# Changing a minibinder against a plant autophagy-related protein

A phenylalanine lined a hydrophobic pocket on our target, an autophagy-related protein from Petrosaviidae. Beside that pocket lay an exposed strand edge and a second hydrophobic patch, with lysines and arginines all around.

The target sequence was: MSRRQSSYKQQHDFEKRKAESQRIKEKYPGRVPVIVEKAERSDVPNIDKKKYLVPGEITLGQFVYVIRKRINLSAEKAIFMFVDNVLPSTGAMMSQLYDDKKDEDGFLYFLYSGENTFGSQNMQ

Our starting binder, 66 residues long, was: MSDDIEKARRILEERGASEEAVEEAVELLRNVALEPDIPPEDREWVGFSAEDLAEAFVDEYRRRRQ

The predicted pose of the binder on its target:
């Protein structure tokens, strides 16, 4: 599916993304570079910033809390953070997720959605 | 301890976290690189403050206690 919307990978070619992740890792050695974007067709609010300097010692659950706050999501609404279309454990350490799941460009990419099923079909 | 860690401790205590939870969170915060001053060339990056992390811990703690 072709999209006109600018994802981080569409906005920056691979070499620029790789150079930026390397620069940031060197400059902030306790942090991991993370990209957060909204999943297509999700009705949750958009996020204002895509690039996150995430302390490696926090859990995914703690990171998700901060994302909820930034998109002003109501406390009763769910949010799901996907890496490679999989929901990681909320107890996972962000440094471990980074080491296991980072892209070849050196960023860890999350898509967030209000649904825990990641599909391309028409939703009812 | 920095002013940021003292603020985080106060937030945890005001939110009713147990002394054990507060001690765990404060130890975490001491070992985490707290949000540095972000220079202009990096302003498009989002950092994490002690306040953000304290609030996240309280939320996670409450969810575990249900």
């Amino acid at each position: 599916m072709s999209r006109r919307q600018s994802s981080y990978k569409q906005q920056h070619d691979f070499e620029k993304r790789k150079a930026e992740s390397q620069r940031i890792k060197e400059k902030y050695p306790g942090r991991v570079p993370v990209i957060v974007e909204k999943a297509e067709r999700s009705d949750v609010p958009n996020i204002d910033k895509k690039k996150y300097l995430v302390p490696g010692e926090i859990t995914l659950g703690q990171f998700v809390y901060v994302i909820r706050k930034r998109i002003n999501l109501s406390a009763e609404k769910a949010i799901f953070m996907f890496v490679d279309n999989v929901l990681p454990s909320t107890g996972a350490m962000m440094s471990q997720l980074y080491d296991d799941k980072k892209d070849e460009d050196g960023f860890l990419y999350f898509l967030y959605s209000g649904e825990n099923t990641f599909g391309s079909q028409n939703m009812q | 301890m920095s002013d940021d860690i003292e603020k985080a401790r106060r937030i945890l205590e005001e939110r009713g976290a147990s002394e054990e939870a507060v001690e765990e969170a404060v130890e975490l915060l001491r070992n985490v690189a707290l949000e540095p001053d972000i220079p202009p060339e990096d302003r498009e990056w989002v950092g994490f403050s002690a306040e953000d992390l304290a609030e996240a811990f309280v939320d996670e703690y409450r969810r575990r206690r249900q």

A long binder loop placed Trp45 against that phenylalanine, target Phe107. Binder Val46 paired with the strand, and binder Phe48 covered the second patch, around target Phe63. All structures and changes in binding described here were predicted, not measured. Each variant was made from the best design so far, the template, and compared with it.

(1) If tested, Leu28→Phe/Glu44→Asp was expected to come out ahead of the starting design, and it became the template. Binder Phe28 rested against target Ile58 and Gln62, where leucine had hardly reached the surface. Binder Asp44 kept the salt bridge to target Lys51 and drew back from the like-charged Glu20. Either change could have helped.

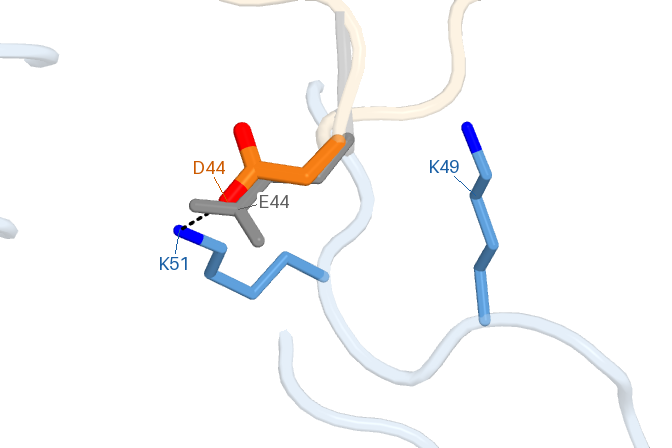
Binder Glu44→Asp beside target Lys49 and Lys51, with the old side chain gray, the new one orange and target residues blue. Each close-up shows one of several predicted models, with close polar atoms joined by dashes; the text goes by what most predictions agree on, which may be fewer bonds.

(2) For Ala17→Leu/Ala33→Pro, the binding outlook was likely neutral, so the template stayed. Binder Pro33 traded a backbone hydrogen bond to target Arg31 for packing against target Gly30, Arg31 and Pro55, perhaps an even exchange. Binder position 17 remained outside the interface.

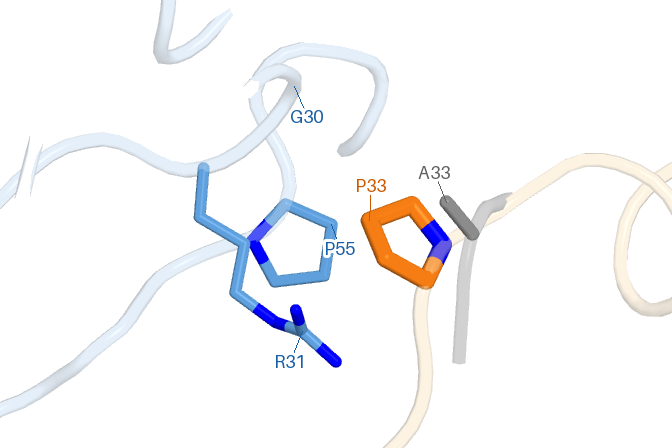
Binder Ala33→Pro with target Gly30, Arg31 and Pro55.

(3) Checked in silico, Ala33→Gln/Trp45→Val/Glu60→Ser looked like a downgrade. Binder Trp45 had reached target Ile24 and Phe107 and hydrogen-bonded to Glu20, whereas valine touched only target Lys51 and Leu53. An underfilled pocket seemed the likeliest cause, though binder position 60 also lost its contact with target Thr59.

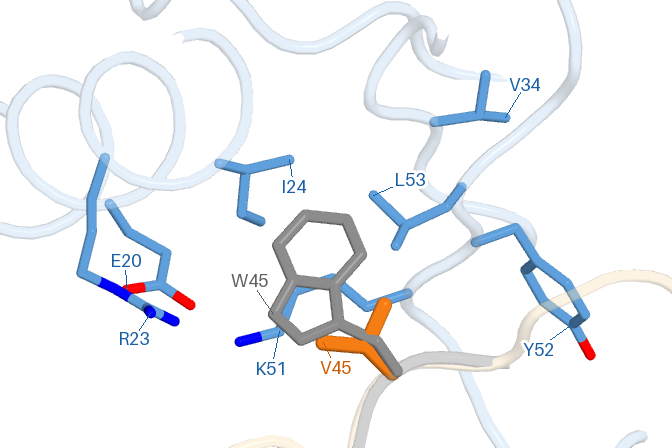
Binder Trp45→Val with target Glu20, Ile24, Lys51 and Leu53.

(4) After Pro39→Lys/Trp45→Phe/Glu60→Ser, the binder was predicted to bind tighter, and all three changes were carried forward. Binder Phe45 gave up the hydrogen bond to target Glu20 but still reached Ile24 and Phe107, suggesting that one ring sufficed. Binder Lys39 added a backbone hydrogen bond to target Tyr28, while Ser60 kept a hydrogen bond to target Gln62.

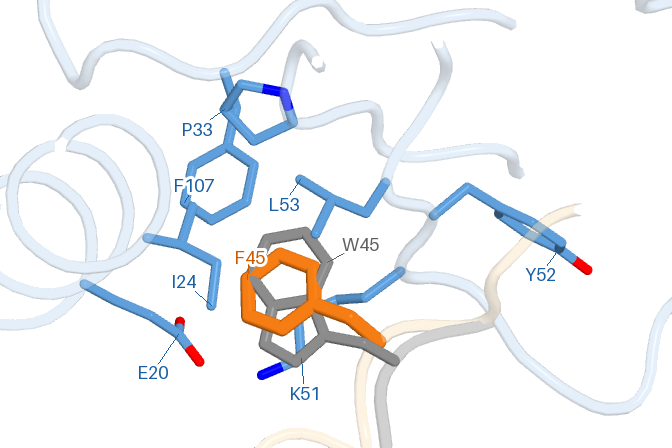
Binder Trp45→Phe with target Ile24, Leu53 and Phe107.

(5) Ile38→Met/Asp42→Tyr/Val46→Tyr/Glu55→Gln, if tested, was expected to fall far behind the template. This binder could not be placed reliably, so its new contacts were unknown. It lacked two acids that had paired with target Arg23, Lys27 and Lys69, and a tyrosine at binder position 46 may have crowded the strand pairing.

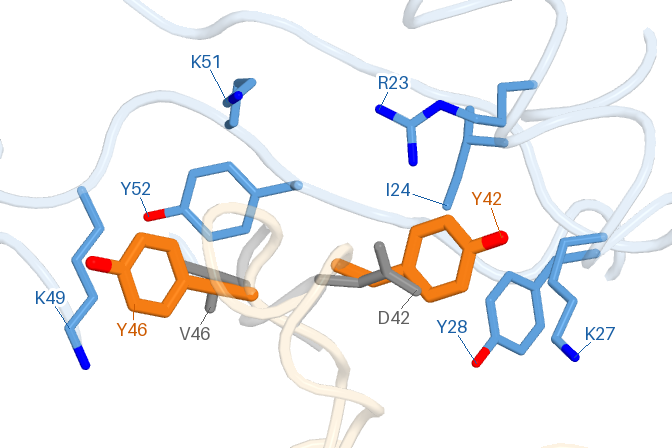
Binder Val46→Tyr/Asp42→Tyr with target Arg23, Lys27, Lys49 and Tyr52.

(6) The predicted outlook for Phe28→Met/Ala33→Leu/Leu34→Phe/Phe45→Trp was negative. Tryptophan recovered its old pocket contacts, but binder Met28 lost the packing against target Ile58 and Gln62, and binder Leu33 let go of target Gly30 and Glu57. Those losses outside the pocket plausibly contributed.

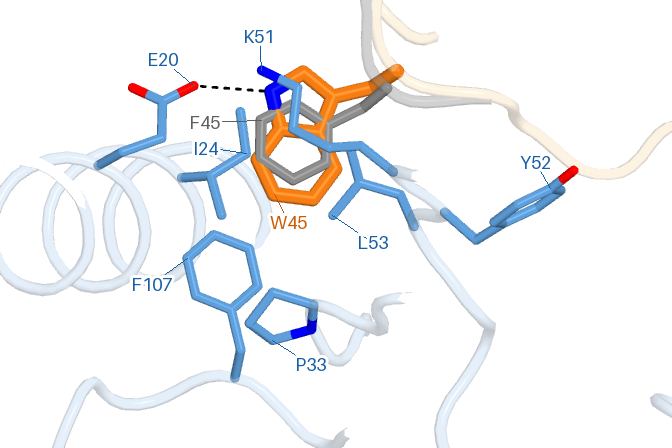
Binder Phe45→Trp with target Glu20, Ile24 and Phe107.

(7) In silico, Val32→Leu/Leu34→Phe/Phe45→Trp/Ser60→Glu looked like a wash and was not kept. Binder Trp45 and Glu60 regained hydrogen bonds to target Glu20 and Thr59, while binder position 32 shifted from target Pro55 and Ile58 to Glu57. The pocket apparently accepted either aromatic residue, although gains and losses may have cancelled.

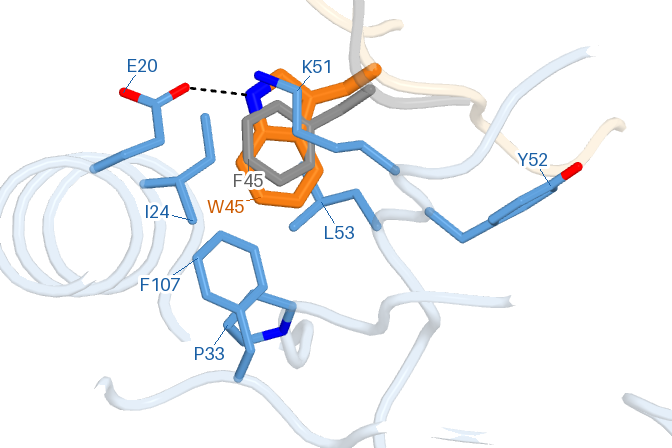
Binder Phe45→Trp with target Lys51, Leu53 and Phe107.

(8) After Asn31→His/Val32→Lys/Ala33→Trp, binding was predicted to loosen. Binder Lys32 formed a salt bridge with target Glu57 but gave up valine's packing against Pro55 and Ile58. Binder His31 and Trp33 found no lasting partner. An exposed ion pair competes with water, and may have been poor compensation for the lost contacts.

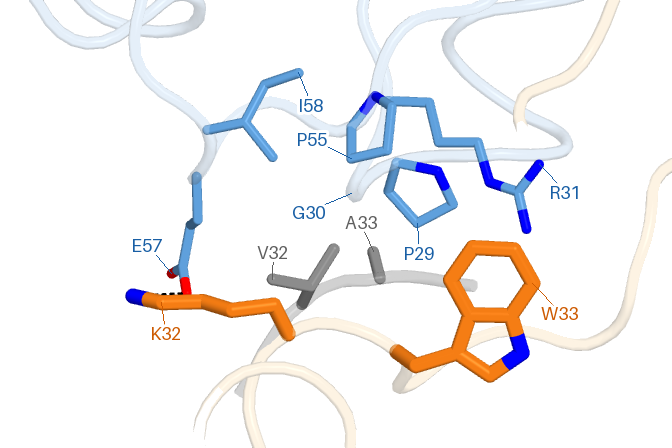
Binder Ala33→Trp/Val32→Lys with target Gly30, Pro55, Glu57 and Ile58.

(9) Put to a test, Phe28→Ser/Glu55→Arg was expected to trail the template. Binder Ser28 no longer reached target Ile58 or Gln62. Binder Arg55 still lay against target Tyr65, but reversing the charge removed the salt bridge to Lys69. Both losses were plausible causes.

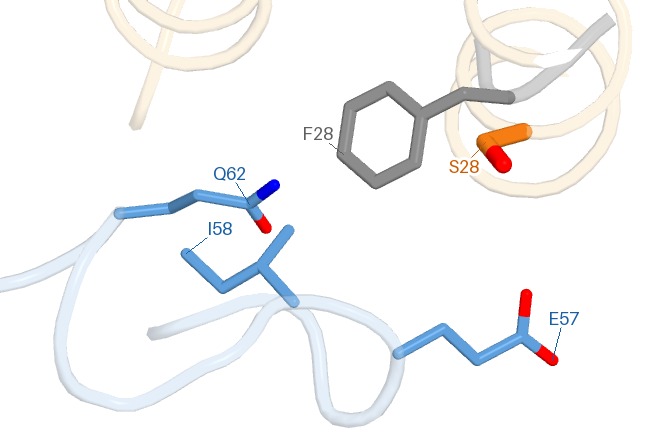
Binder Phe28→Ser with target Glu57, Ile58 and Gln62.

(10) For Val46→Ser/Phe48→Leu/Asp52→Glu, the computed outlook was positive, giving us a new template. Binder Ser46 kept the backbone pairing with target Lys51 and Leu53. Target Arg70 now received hydrogen bonds from binder Ser46 and Gly47, plus a salt bridge from Glu52, whose shorter predecessor had paired with target Lys69. That polar network may have outweighed binder Leu48's smaller footprint on the second patch.

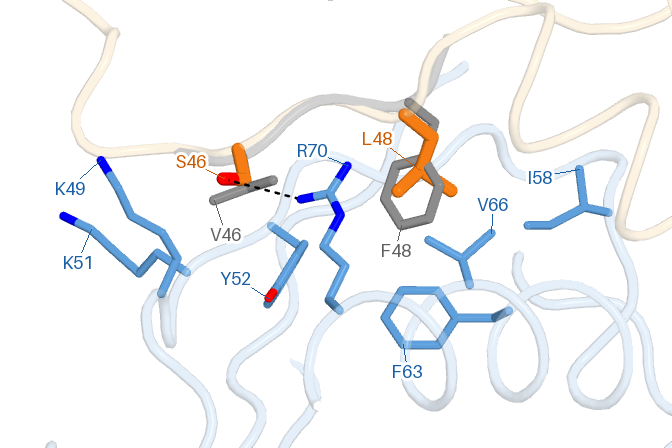
Binder Phe48→Leu/Val46→Ser with target Tyr52, Phe63, Val66 and Arg70.

(11) Checked by computation, Ile38→Gln/Ser46→Phe/Ala56→Ser looked like a severe downgrade, with no trustworthy bound arrangement. Binder Ile38 had touched target Leu53, and binder Ala56 had touched target Gln62 and Tyr65; both positions became polar. A ring at binder position 46 was again a suspect, though it was never tried alone.

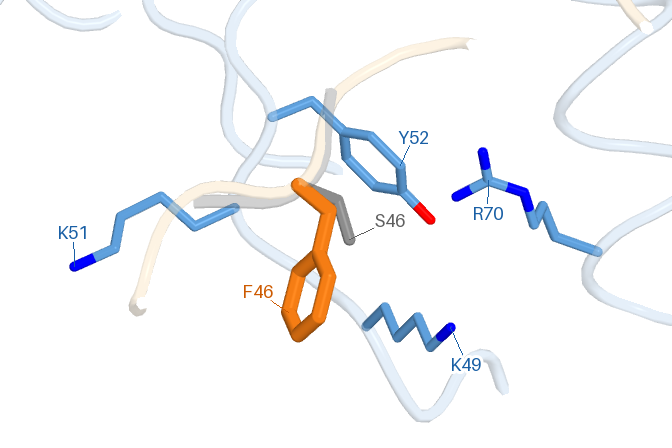
Binder Ser46→Phe with target Lys49, Tyr52 and Arg70.

(12) After Asn31→Arg/Ala33→Pro/Pro36→Ser/Asp44→Glu, the binder was predicted to hold tighter, and this became the template. Binder Pro33 settled against target Arg31 and Pro55, while Ser36 left the interface and Glu44 kept aspartate's contacts. Binder Leu34 gained a backbone hydrogen bond to target Arg31, and binder Glu35 a salt bridge to target Arg70. Since the same proline had brought no gain in variant 2, the benefit may have come from a wider adjustment of the loop.

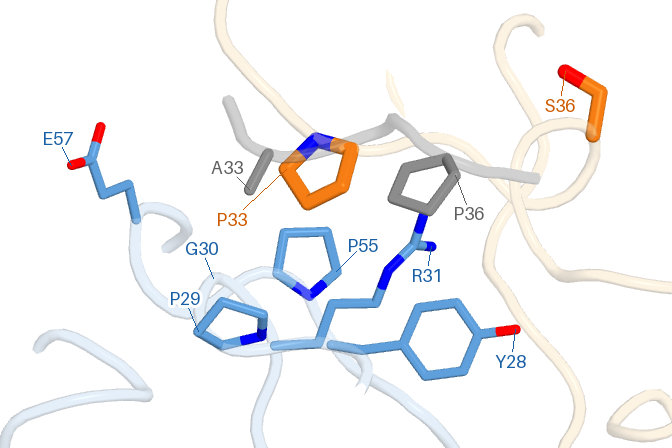
Binder Ala33→Pro/Pro36→Ser with target Tyr28, Arg31 and Pro55.

(13) If tested, Glu6→Ala/Glu27→Arg/Val32→Gln/Pro33→Ser was expected to come out behind the template. The first two changes lay outside the interface. Binder positions 32 and 33 both lost their close fit against target Pro55, suggesting a cost to uncovering that nonpolar ring.

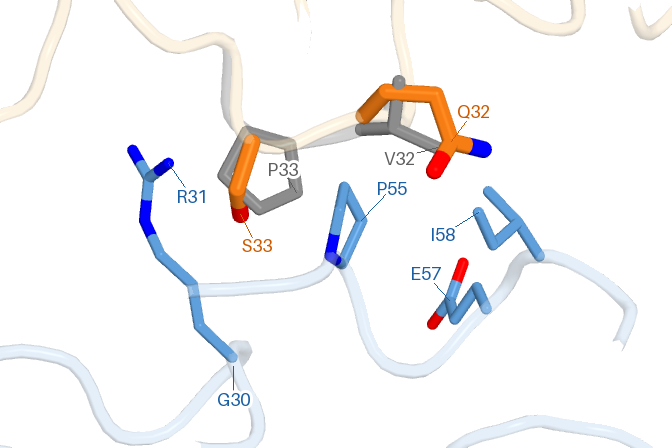
Binder Pro33→Ser/Val32→Gln with target Arg31, Pro55 and Glu57.

(14) The modelled outlook for Ser2→Pro/Ile11→Val/Val32→Gln was neutral, and the template stood. Binder positions 2 and 11 had no stable target contact, and Gln32 only grazed target Pro55. Losing valine's packing thus seemed tolerable here, with binder Pro33 still present.

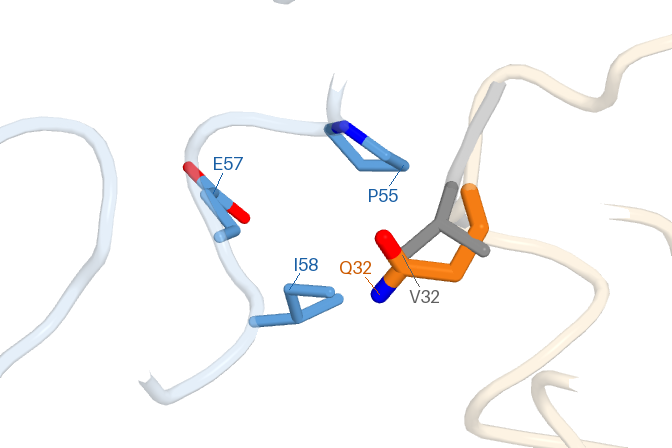
Binder Val32→Gln with target Pro55, Glu57 and Ile58.

(15) In silico, Met1→Ser/Val32→Gln/Pro33→Ser/Ser46→Val looked like a step down. Binder Val46 preserved the strand pairing but lost the hydrogen bond to target Arg70. As in variant 13, binder positions 32 and 33 both loosened from target Pro55, strengthening the case that this contact mattered.

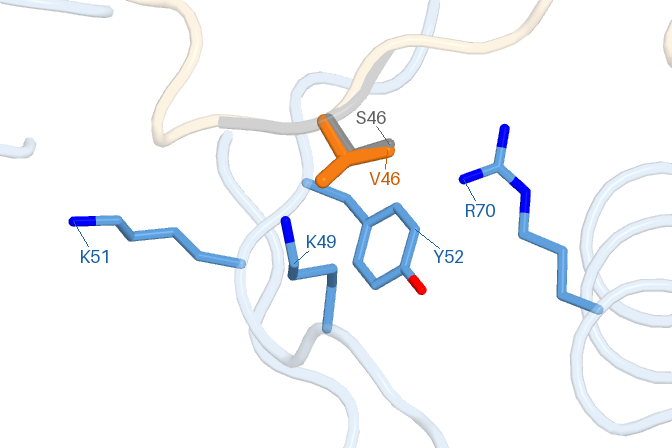
Binder Ser46→Val with target Lys49, Tyr52 and Arg70.

(16) After Arg15→Glu/Leu29→Ile/Val32→Gln, the binder was predicted to bind more loosely. Binder Glu15 removed a positive charge near target Lys69, and Gln32 exchanged packing against target Pro55 for a hydrogen bond to Glu57. Given that glutamine had been tolerated in variant 14, the contacts did not explain this result.

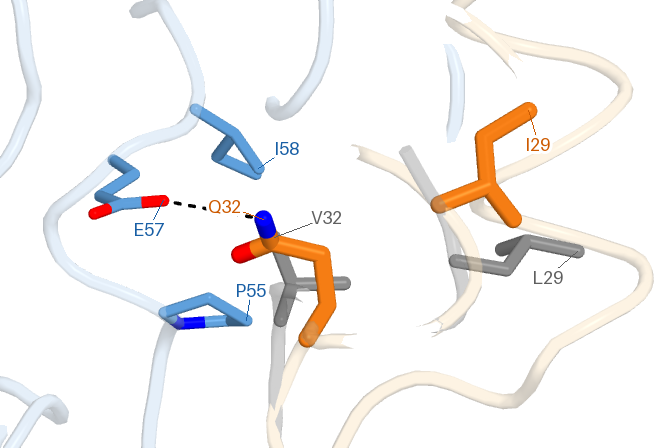
Binder Val32→Gln/Leu29→Ile with target Pro55, Glu57 and Ile58.

(17) In a test, Ser46→Val/Ser49→Thr/Arg65→His was expected to finish level with the template, which stayed. Binder Val46 kept both backbone partners and leaned on target Lys49, while binder positions 35 and 46 lost their bonds to target Arg70. Serine's hydroxyl therefore appeared dispensable.

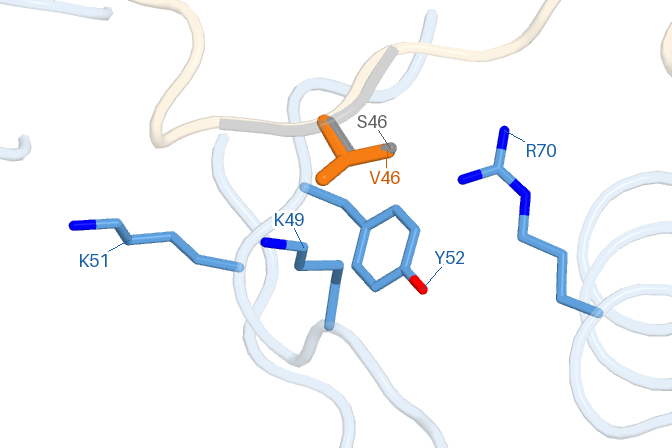
Binder Ser46→Val with target Lys49, Lys51, Tyr52 and Arg70.

(18) For Phe28→Leu/Glu44→Trp/Ser46→Val/Leu48→Ile, the predicted outlook was strongly negative. Binder Leu28 lost contact with target Ile58, and binder positions 44 and 42 lost salt bridges to target Lys51 and Arg23, respectively. These losses offered the readiest explanation, since binder Ile48 touched the same residues as leucine, though its different branching could also have mattered.

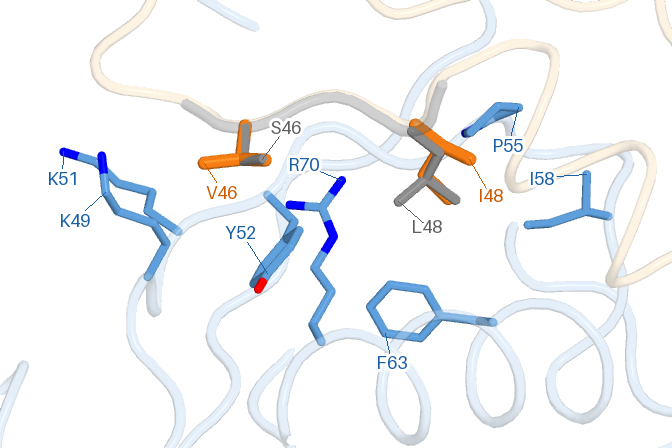
Binder Leu48→Ile/Ser46→Val with target Tyr52, Pro55, Phe63 and Arg70.

(19) Checked in silico, Leu34→Glu/Phe45→Val/Leu48→Val/Ser49→Tyr looked like a large downgrade. Binder Val45 fell short of target Ile24 and Phe107, and binder Val48 fell short of target Phe63. Contacts at the other two positions were unchanged, so shrinking both hydrophobic anchors was the probable cause.

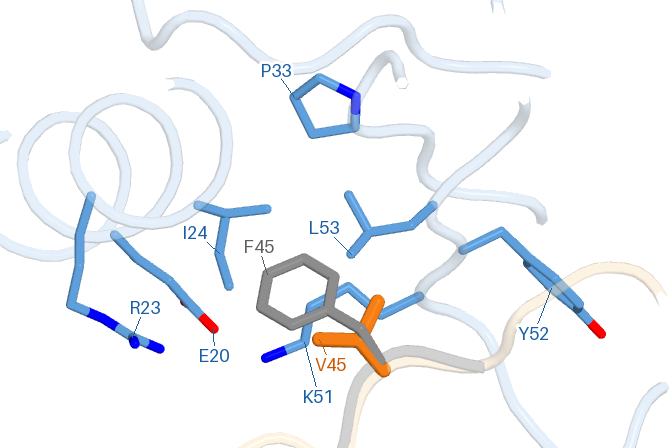
Binder Phe45→Val with target Glu20, Ile24, Lys51 and Leu53.

The best design overall was variant 12, predicted to bind far better than the start, with a confidently modelled interface.

Its sequence was: MSDDIEKARRILEERGASEEAVEEAVEFLRRVPLESDIKPEDREFSGLSAEELAEAFVDSYRRRRQ

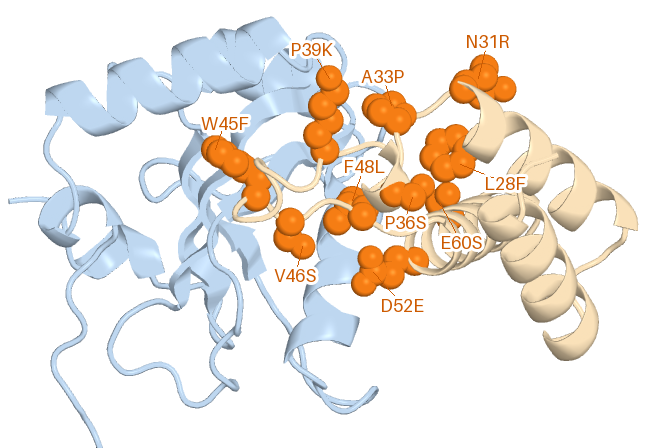
The final complex, with the target pale blue, the binder pale orange and side chains that differ from the start as orange spheres.

So what did this target want? The predictions favored two hydrophobic anchors on the binder: an aromatic ring at position 45, reaching target Ile24 and Phe107, and leucine or phenylalanine at 48, against target Phe63. Between them, they favored a small residue at 46, serine or valine, with its backbone paired to the target strand.

Around that core, the favored binder had Phe28 against target Ile58, and Val32 and Pro33 over target Pro55. Acids at binder positions 35, 41, 42, 44, 52 and 55 met the target's lysines and arginines.

The predictions argued against valine at binder position 45, bulky rings at 46, smaller side chains at 28, polar residues at both 32 and 33, and removing the acids at 42, 44 or 55. Because every variant combined several changes, each of these preferences remained an inference.